Scientist: The target is a PIN family toxin component of a toxin-antitoxin system from a Candidatus Gottesmanbacteria bacterium.

Target sequence: MRVIIDANVVVSFLLSKGDTVSFIFDAWENETFEVLTSLDILTELDDVIDRAVRVTKEGVDPMIAVAMKRRLRKNTTRIPVVSIVSTSKDKKDNRYLACAKDGAADYLITGDKKHLLSLKKYGTTRIVSPKEFVEVVQKSI

Starting minibinder: LKSGRPSAYTEKQRKIIQVIARMYARRYARNLGSGAPLSDYLDAFLAHRRKLKPNDVQELREIFEDVARDVLA

Modelled complex:
Amino acid sequence: MRVIIDANVVVSFLLSKGDTVSFIFDAWENETFEVLTSLDILTELDDVIDRAVRVTKEGVDPMIAVAMKRRLRKNTTRIPVVSIVSTSKDKKDNRYLACAKDGAADYLITGDKKHLLSLKKYGTTRIVSPKEFVEVVQKSI
Amino acid sequence: LKSGRPSAYTEKQRKIIQVIARMYARRYARNLGSGAPLSDYLDAFLAHRRKLKPNDVQELREIFEDVARDVLA
Repeated sequence: MRVIIDANVVVSFLLSKGDTVSFIFDAWENETFEVLTSLDILTELDDVIDRAVRVTKEGVDPMIAVAMKRRLRKNTTRIPVVSIVSTSKDKKDNRYLACAKDGAADYLITGDKKHLLSLKKYGTTRIVSPKEFVEVVQKSI
Repeated sequence: LKSGRPSAYTEKQRKIIQVIARMYARRYARNLGSGAPLSDYLDAFLAHRRKLKPNDVQELREIFEDVARDVLA
């Protein structure tokens, strides 16, 4: 199972924002699914993680942030994205859709109700909330 | 298995089951003040499984108990 994870979901995990995101990252650590990245997605993840360290009241621990950036580089499948996608007005959303297309992703996990979740799918990729993805994994057994 | 019988689940399936079990055990640990017993969380963990045989239930219970011991330790 090939999965793309939105940057805000990664930050929610780093901020310990409940059992749904904890489940997703625990499942990834246990190799129950494969996470896909691209150069553009990694660039956005770095920026979003760095902002979460700097500007959140709770503060992401800088050592945890460094460990996550390393894990995203070491433990993901890097997709050489060549597709140009303009489906969304938001350029960052189109980077996820391009990676989903070129990487043959099964799922894109996002909390973005306005631009990504409203699509429900992109080609063969299902666009799901963190909660919906937990239900998919639970029902797979 | 503790019983020595072959698992009903593959190694990959057991990893997924352990991750699910850990979610419910952590919910218990976070809600100790609620008064809900650990057995309620075991029941919720089992409720997502259809077509359970008695041996499947016993294996899932053993997995949940091992995971809960680790979470609560």

Colleague: Every structure and outcome here is computed, so each verdict rests on a score for the predicted interface and nothing is measured.

Scientist: The first round makes K12R/Q13V/A36K in the binder. What happens?

Colleague: The combination is predicted to be helpful and becomes the parent sequence, the design to beat. In the binder's first helix, K12 only grazes target E31 and T32, whereas R12 hydrogen bonds to target S140. V13 rests against target I141 as Q13 does, and K36, in a loop, makes no lasting contact. Binder K15 and Q18 gain hydrogen bonds to target N30, and binder I16 reaches target V137, though binder R22 loses its salt bridge to target D26. No single substitution can take the credit.

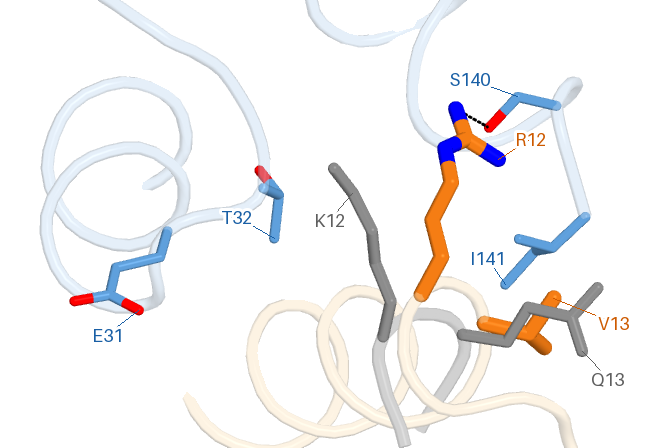
K12R and Q13V near target E31, T32, S140 and I141, with old side chains gray, new ones orange and target residues blue. Only one of the repeated predictions is pictured each time, with dashes for its possible hydrogen bonds; the text follows the consensus of the predictions, so the two can differ.

Scientist: What about Q18M, in the same helix?

Colleague: It is far inferior by the score. The amide of binder Q18 hydrogen bonds to target N30, while methionine finds no steady partner. The bonds from binder R12 to target S140 and from the binder K15 backbone to N30 also disappear, so Q18 may help hold this stretch in place.

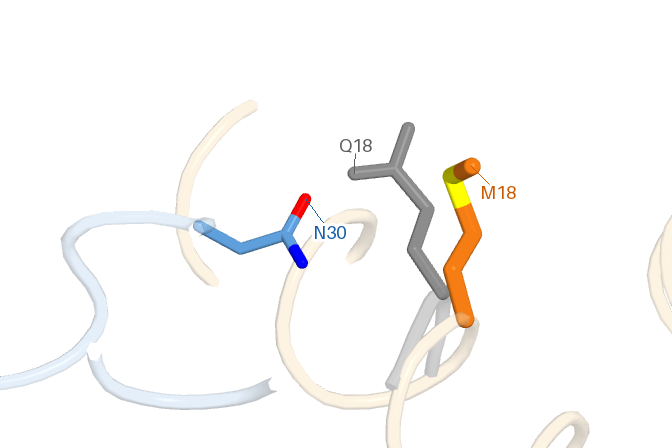
Q18M beside target N30.

Scientist: And S34T?

Colleague: The prediction is that it is very harmful. Neither residue, farther along the first helix, has a stable contact with the target. Binder R22 stops packing against target D26 and some hydrophobic contacts appear elsewhere, but these shifts don't explain the drop.

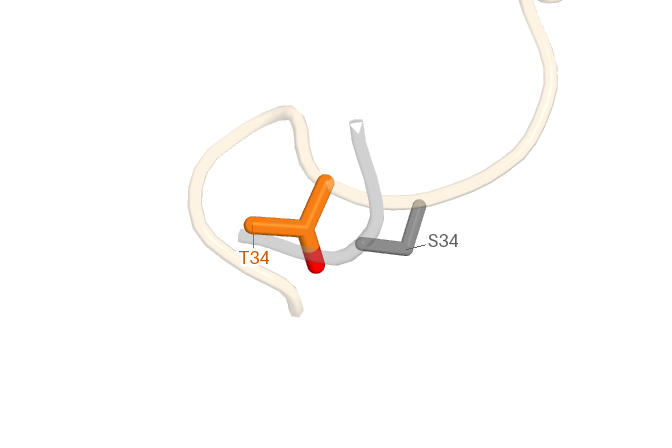
S34T with the old binder laid onto the new pose and no target residue close enough to draw.

Scientist: How does R12P/V13Q/L52R fare?

Colleague: It scores far below the parent sequence. P12 gives up the hydrogen bond to target S140, and Q13 still lies against target I141. In the second helix, R52 bonds to the I141 backbone, where L52 has no steady contact. Both binder hydrogen bonds to target N30 go, however. Proline lacks a backbone NH and may disturb the first helix, but its effect isn't isolated.

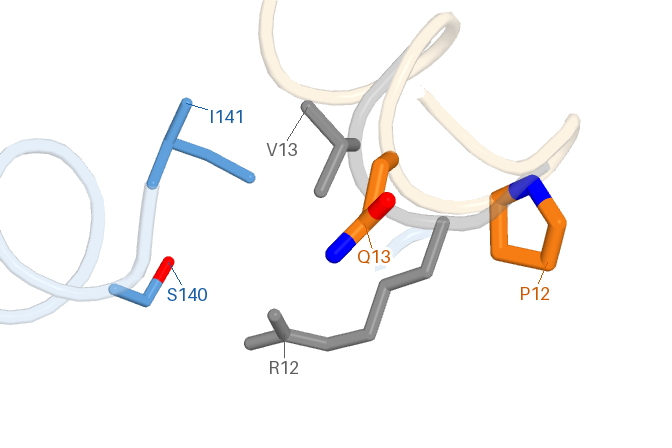
V13Q and R12P beside target S140 and I141.

Scientist: What does R49M do in the second helix?

Colleague: It is superior by the score and is carried into the new parent sequence. Binder R49 packs against target I141, and M49 only brushes it. The gains are elsewhere: binder H48 hydrogen bonds to target Q138, binder L52 packs against Q138, and binder M23 meets target D19. Removing a long, charged side chain may let the second helix settle more favorably.

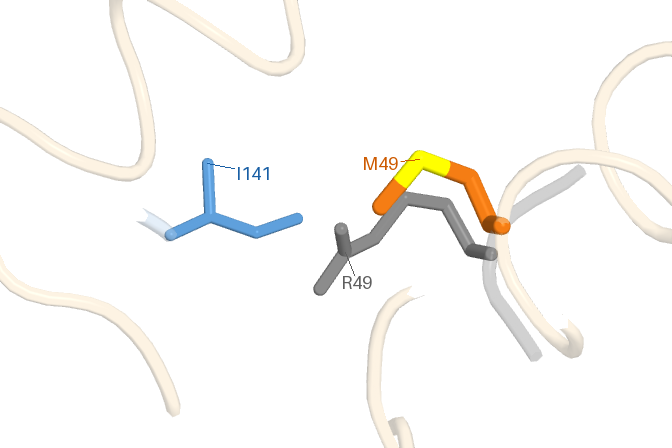
R49M near target I141.

Scientist: Back in the first helix, what about I16A?

Colleague: That is predicted to be harmful. Binder I16 spans target T32, V137 and I141, while alanine reaches only I141. Binder I17 and M49 pick up contact with I141, but a lone methyl group probably leaves this largely hydrophobic patch underfilled.

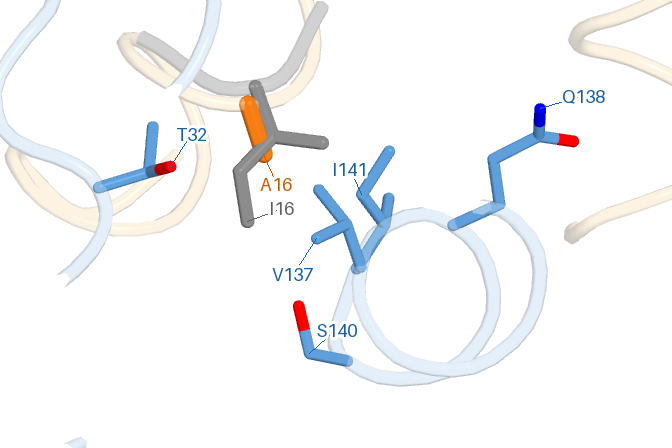
I16A among target T32, V137, Q138, S140 and I141.

Scientist: The next round is R12P/V19P/L52R. How does it compare?

Colleague: It is far inferior by the score, and the binder can no longer be placed with confidence. In the parent sequence, R12 bonds to target S140, V19 nestles against target F23, D26, A27 and N30, and L52 covers target Q138 and I141. Two prolines could well disrupt the main binding helix, though no new contacts can be trusted to show it.

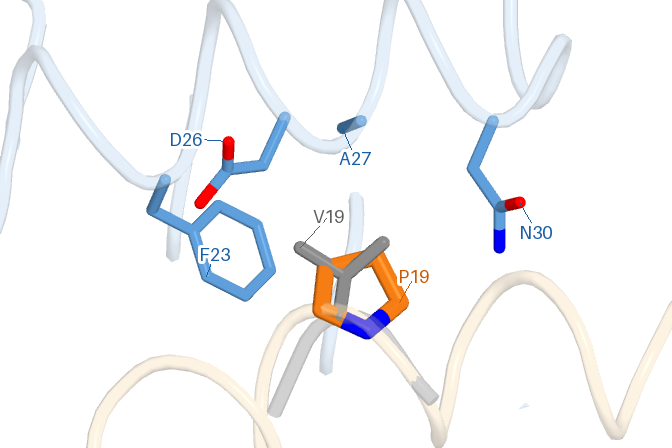
V19P laid onto the earlier design's pose, near target F23, D26, A27 and N30.

Scientist: What about Q18M now that the parent sequence carries M49?

Colleague: It is again predicted to be harmful, though less severely. The hydrogen bond to target N30 gives way to a glancing touch. Two backgrounds now suggest that this binder position suits a side chain able to pair with the asparagine's amide.

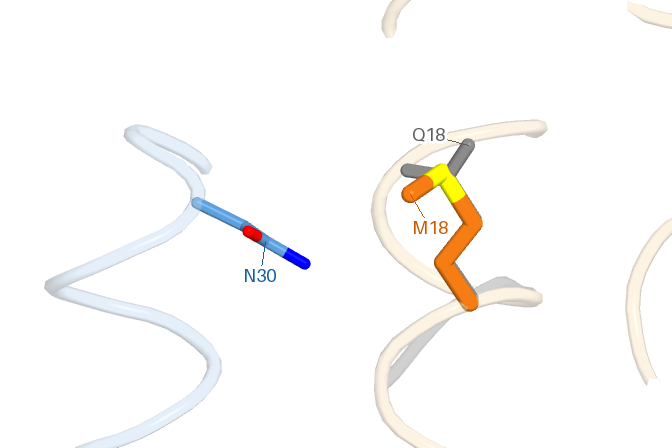
Q18M next to target N30.

Scientist: And V13Q/Q18R/V19L together?

Colleague: By the score, they are inferior. Binder Q13 hardly reaches target I141, R18 makes no lasting contact, and L19 keeps target F23, D26 and A27 but loses N30. Binder K15 also loses its backbone bond to N30 and its salt bridge to target E31. The weakened hold around N30 is a plausible cause, but the blame can't be divided.

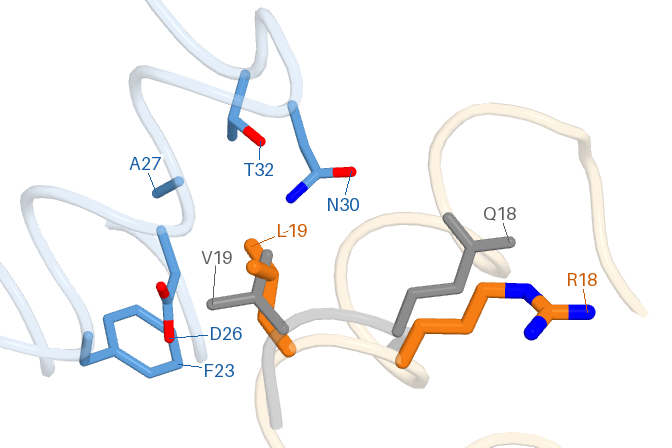
V19L and Q18R near target F23, D26, A27, N30 and T32.

Scientist: What follows from M23E?

Colleague: It is predicted to be strongly harmful. Binder M23, in the first helix, lies against target D19 without bringing a charge. Glutamate puts one carboxylate close to another, and repulsion is the likely reason for the loss.

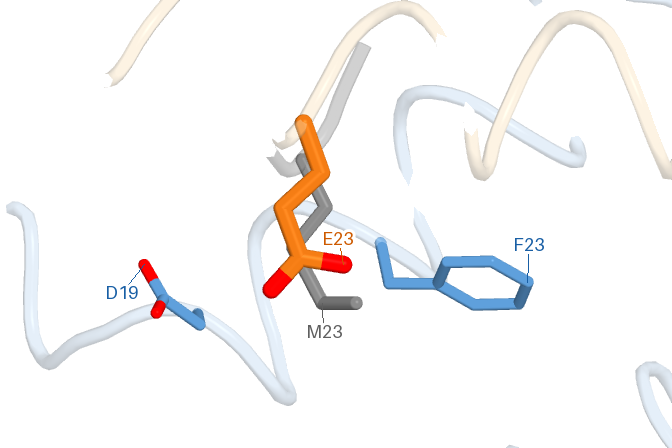
M23E near target D19 and F23.

Scientist: How about I16L?

Colleague: The score ranks it far inferior. Leucine touches the same target residues as isoleucine, T32, V137 and I141, while binder R22 loses its packing on target D26 and binder L52 loses target I141. Leucine branches one carbon farther out, which may shift how the helices sit. Together with I16A, this suggests that shape matters here as well as size.

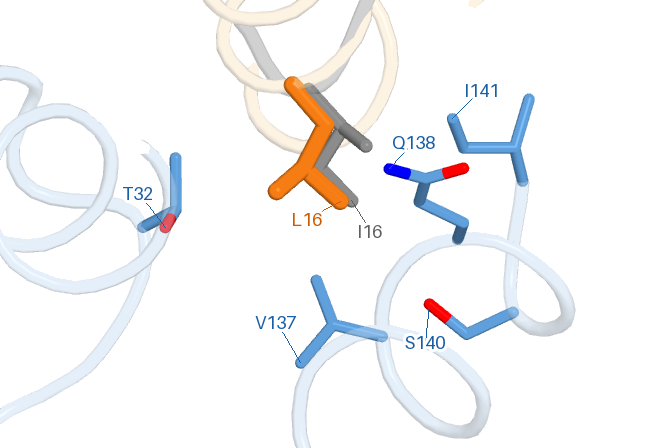
I16L among target T32, V137, Q138, S140 and I141.

Scientist: What happens with V13W?

Colleague: A large harmful effect is predicted. Binder W13 keeps valine's contact with target I141 and adds a hydrogen bond to the backbone of target S140. But the salt bridge from binder K15 to target E31 is lost, as is binder L52's contact with I141. The bulky ring may gain its bond by displacing its neighbors.

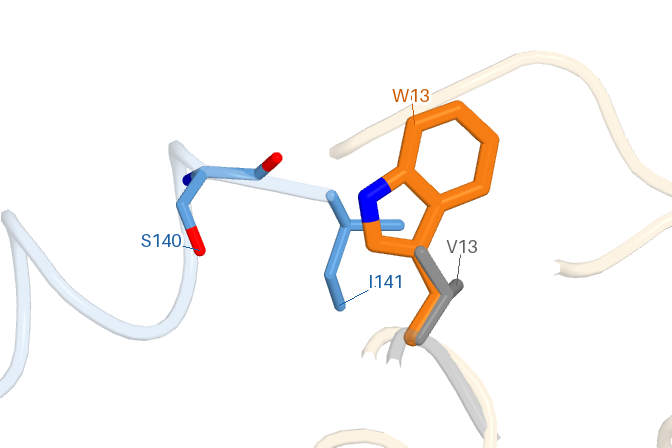
V13W beside target S140 and I141.

Scientist: And R26L?

Colleague: That one is inferior by the score. Binder R26, in the first helix, forms a salt bridge with target D26, which leucine only skims, and binder R22 loses its packing there too. The aspartate appears to favor a positively charged partner.

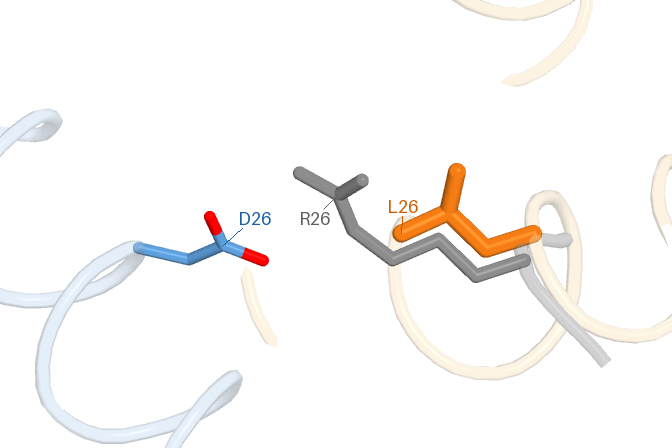
R26L next to target D26.

Scientist: What does Y28H do?

Colleague: It is predicted to be helpful, and H28 joins the parent sequence. Neither tyrosine nor histidine at this first-helix position makes steady contact with the target, so the contacts offer no explanation.

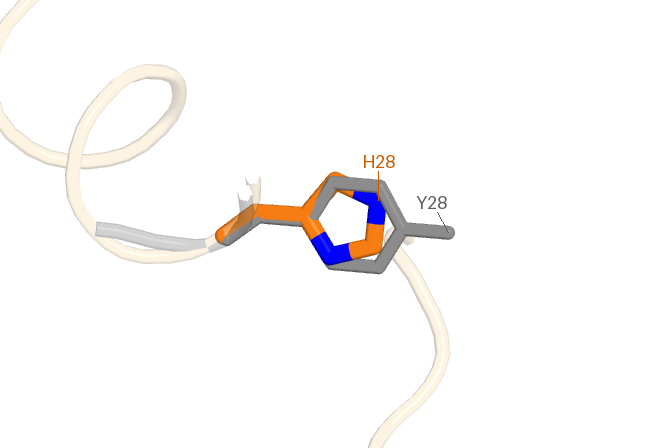
Y28H, with no target residue close enough to draw.

Scientist: How about K53V, in the loop after the second helix?

Colleague: It is predicted to be harmless, scoring about the same, and the parent sequence keeps K53. Both side chains pack against target I141, so the contact probably relies on nonpolar carbons more than on lysine's charge.

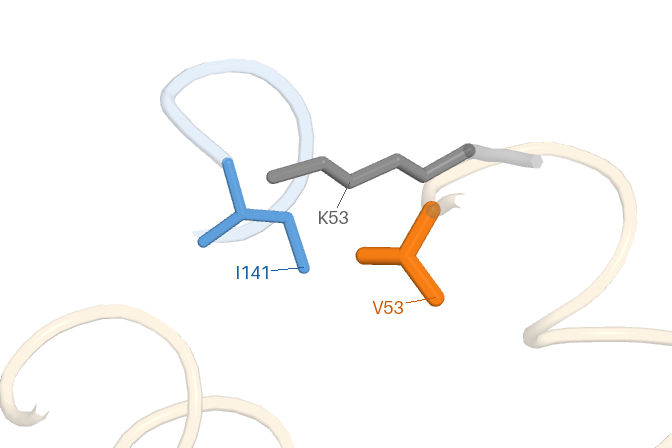
K53V beside target I141.

Scientist: What comes of K15E/M23Q/R26K?

Colleague: The set is predicted to be very harmful, with no reliable placement of the binder. In the parent sequence, K15 contacts target N30 and pairs with target E31, M23 rests on target D19, and R26 pairs with target D26. E15 could turn attraction to E31 into repulsion, while Q23 adds polarity and K26 keeps the charge with a different reach. Their separate effects are unknown.

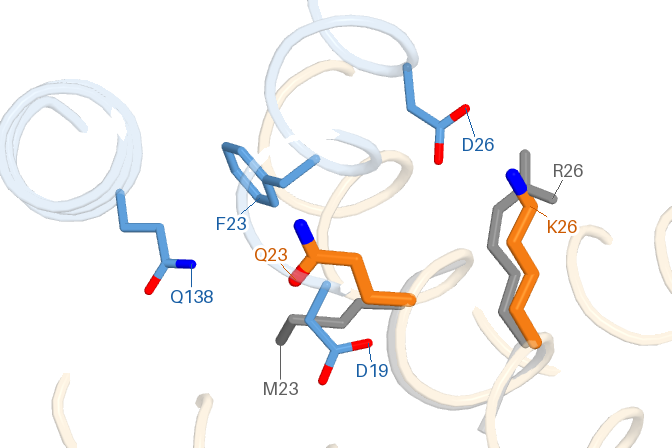
M23Q and R26K laid onto the earlier design's pose, near target D19, F23, D26 and Q138.

Scientist: And R12Q/K15E/R27L?

Colleague: Far inferior by the score, it also leaves the binder's position uncertain. It replaces the side chains that bond to target S140 and form salt bridges with target E31 and D19. Removing three positive charges and adding a negative one probably suits this acidic surface poorly. K15E appears in both of these sets but never alone.

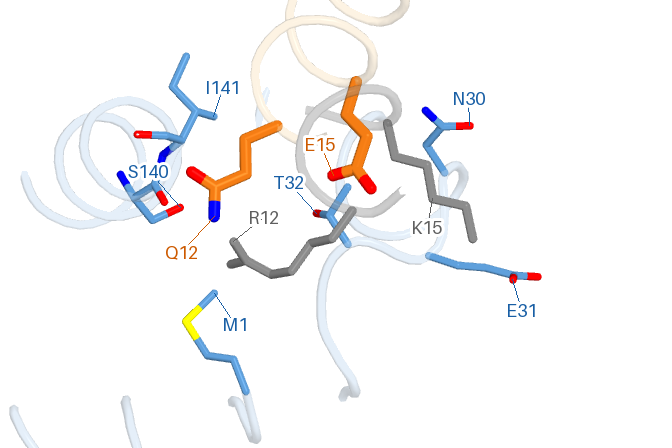
K15E and R12Q laid onto the earlier design's pose, near target M1, N30, E31, T32, S140 and I141.

Scientist: Which design is best overall?

Colleague: The one carrying K12R/Q13V/Y28H/A36K/R49M. It is far superior to the start by the score, and its interface is predicted with confidence.

Final sequence: LKSGRPSAYTERVRKIIQVIARMYARRHARNLGSGKPLSDYLDAFLAHMRKLKPNDVQELREIFEDVARDVLA

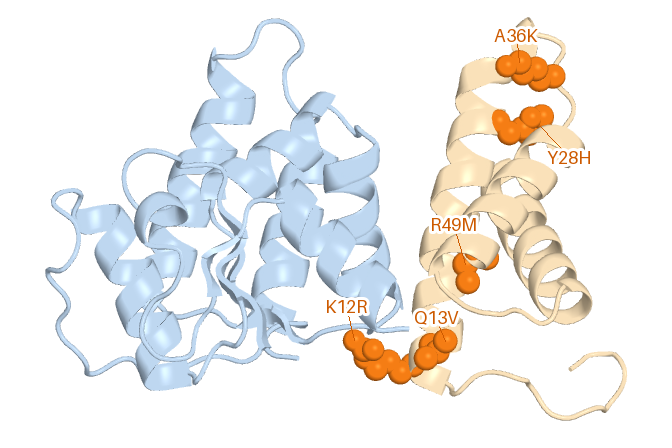
The final complex, with the target pale blue, the binder pale orange and side chains that differ from the start as orange spheres.

Scientist: So what does this target want from a binder?

Colleague: The predictions favor a helix with a snug hydrophobic center and polar or positive side chains around it. Binder position 16 prefers isoleucine against target T32, V137 and I141. Binder V13 adds a compact contact with I141, and V19 and I20 cover target F23, though V19 is changed only in combination and I20 never is. From the second helix, H48 bonds to target Q138 and L52 packs against Q138 and I141, with methionine favored over arginine at 49.

Around that center, the best design pairs binder R26 with target D26, binder R27 and R30 with target D19, and binder K15 with target E31. Binder Q18 bonds to target N30, and binder R12 to target S140. Of these, only R26 and Q18 are supported by single substitutions.

The predictions argue against a negative charge at binder 23, tryptophan at 13, alanine or leucine at 16 and, less directly, prolines or lost positive charges along the first helix. Position 53 tolerates valine. Positions away from the target need care too, since H28 is favored and T34 disfavored without either making steady contact.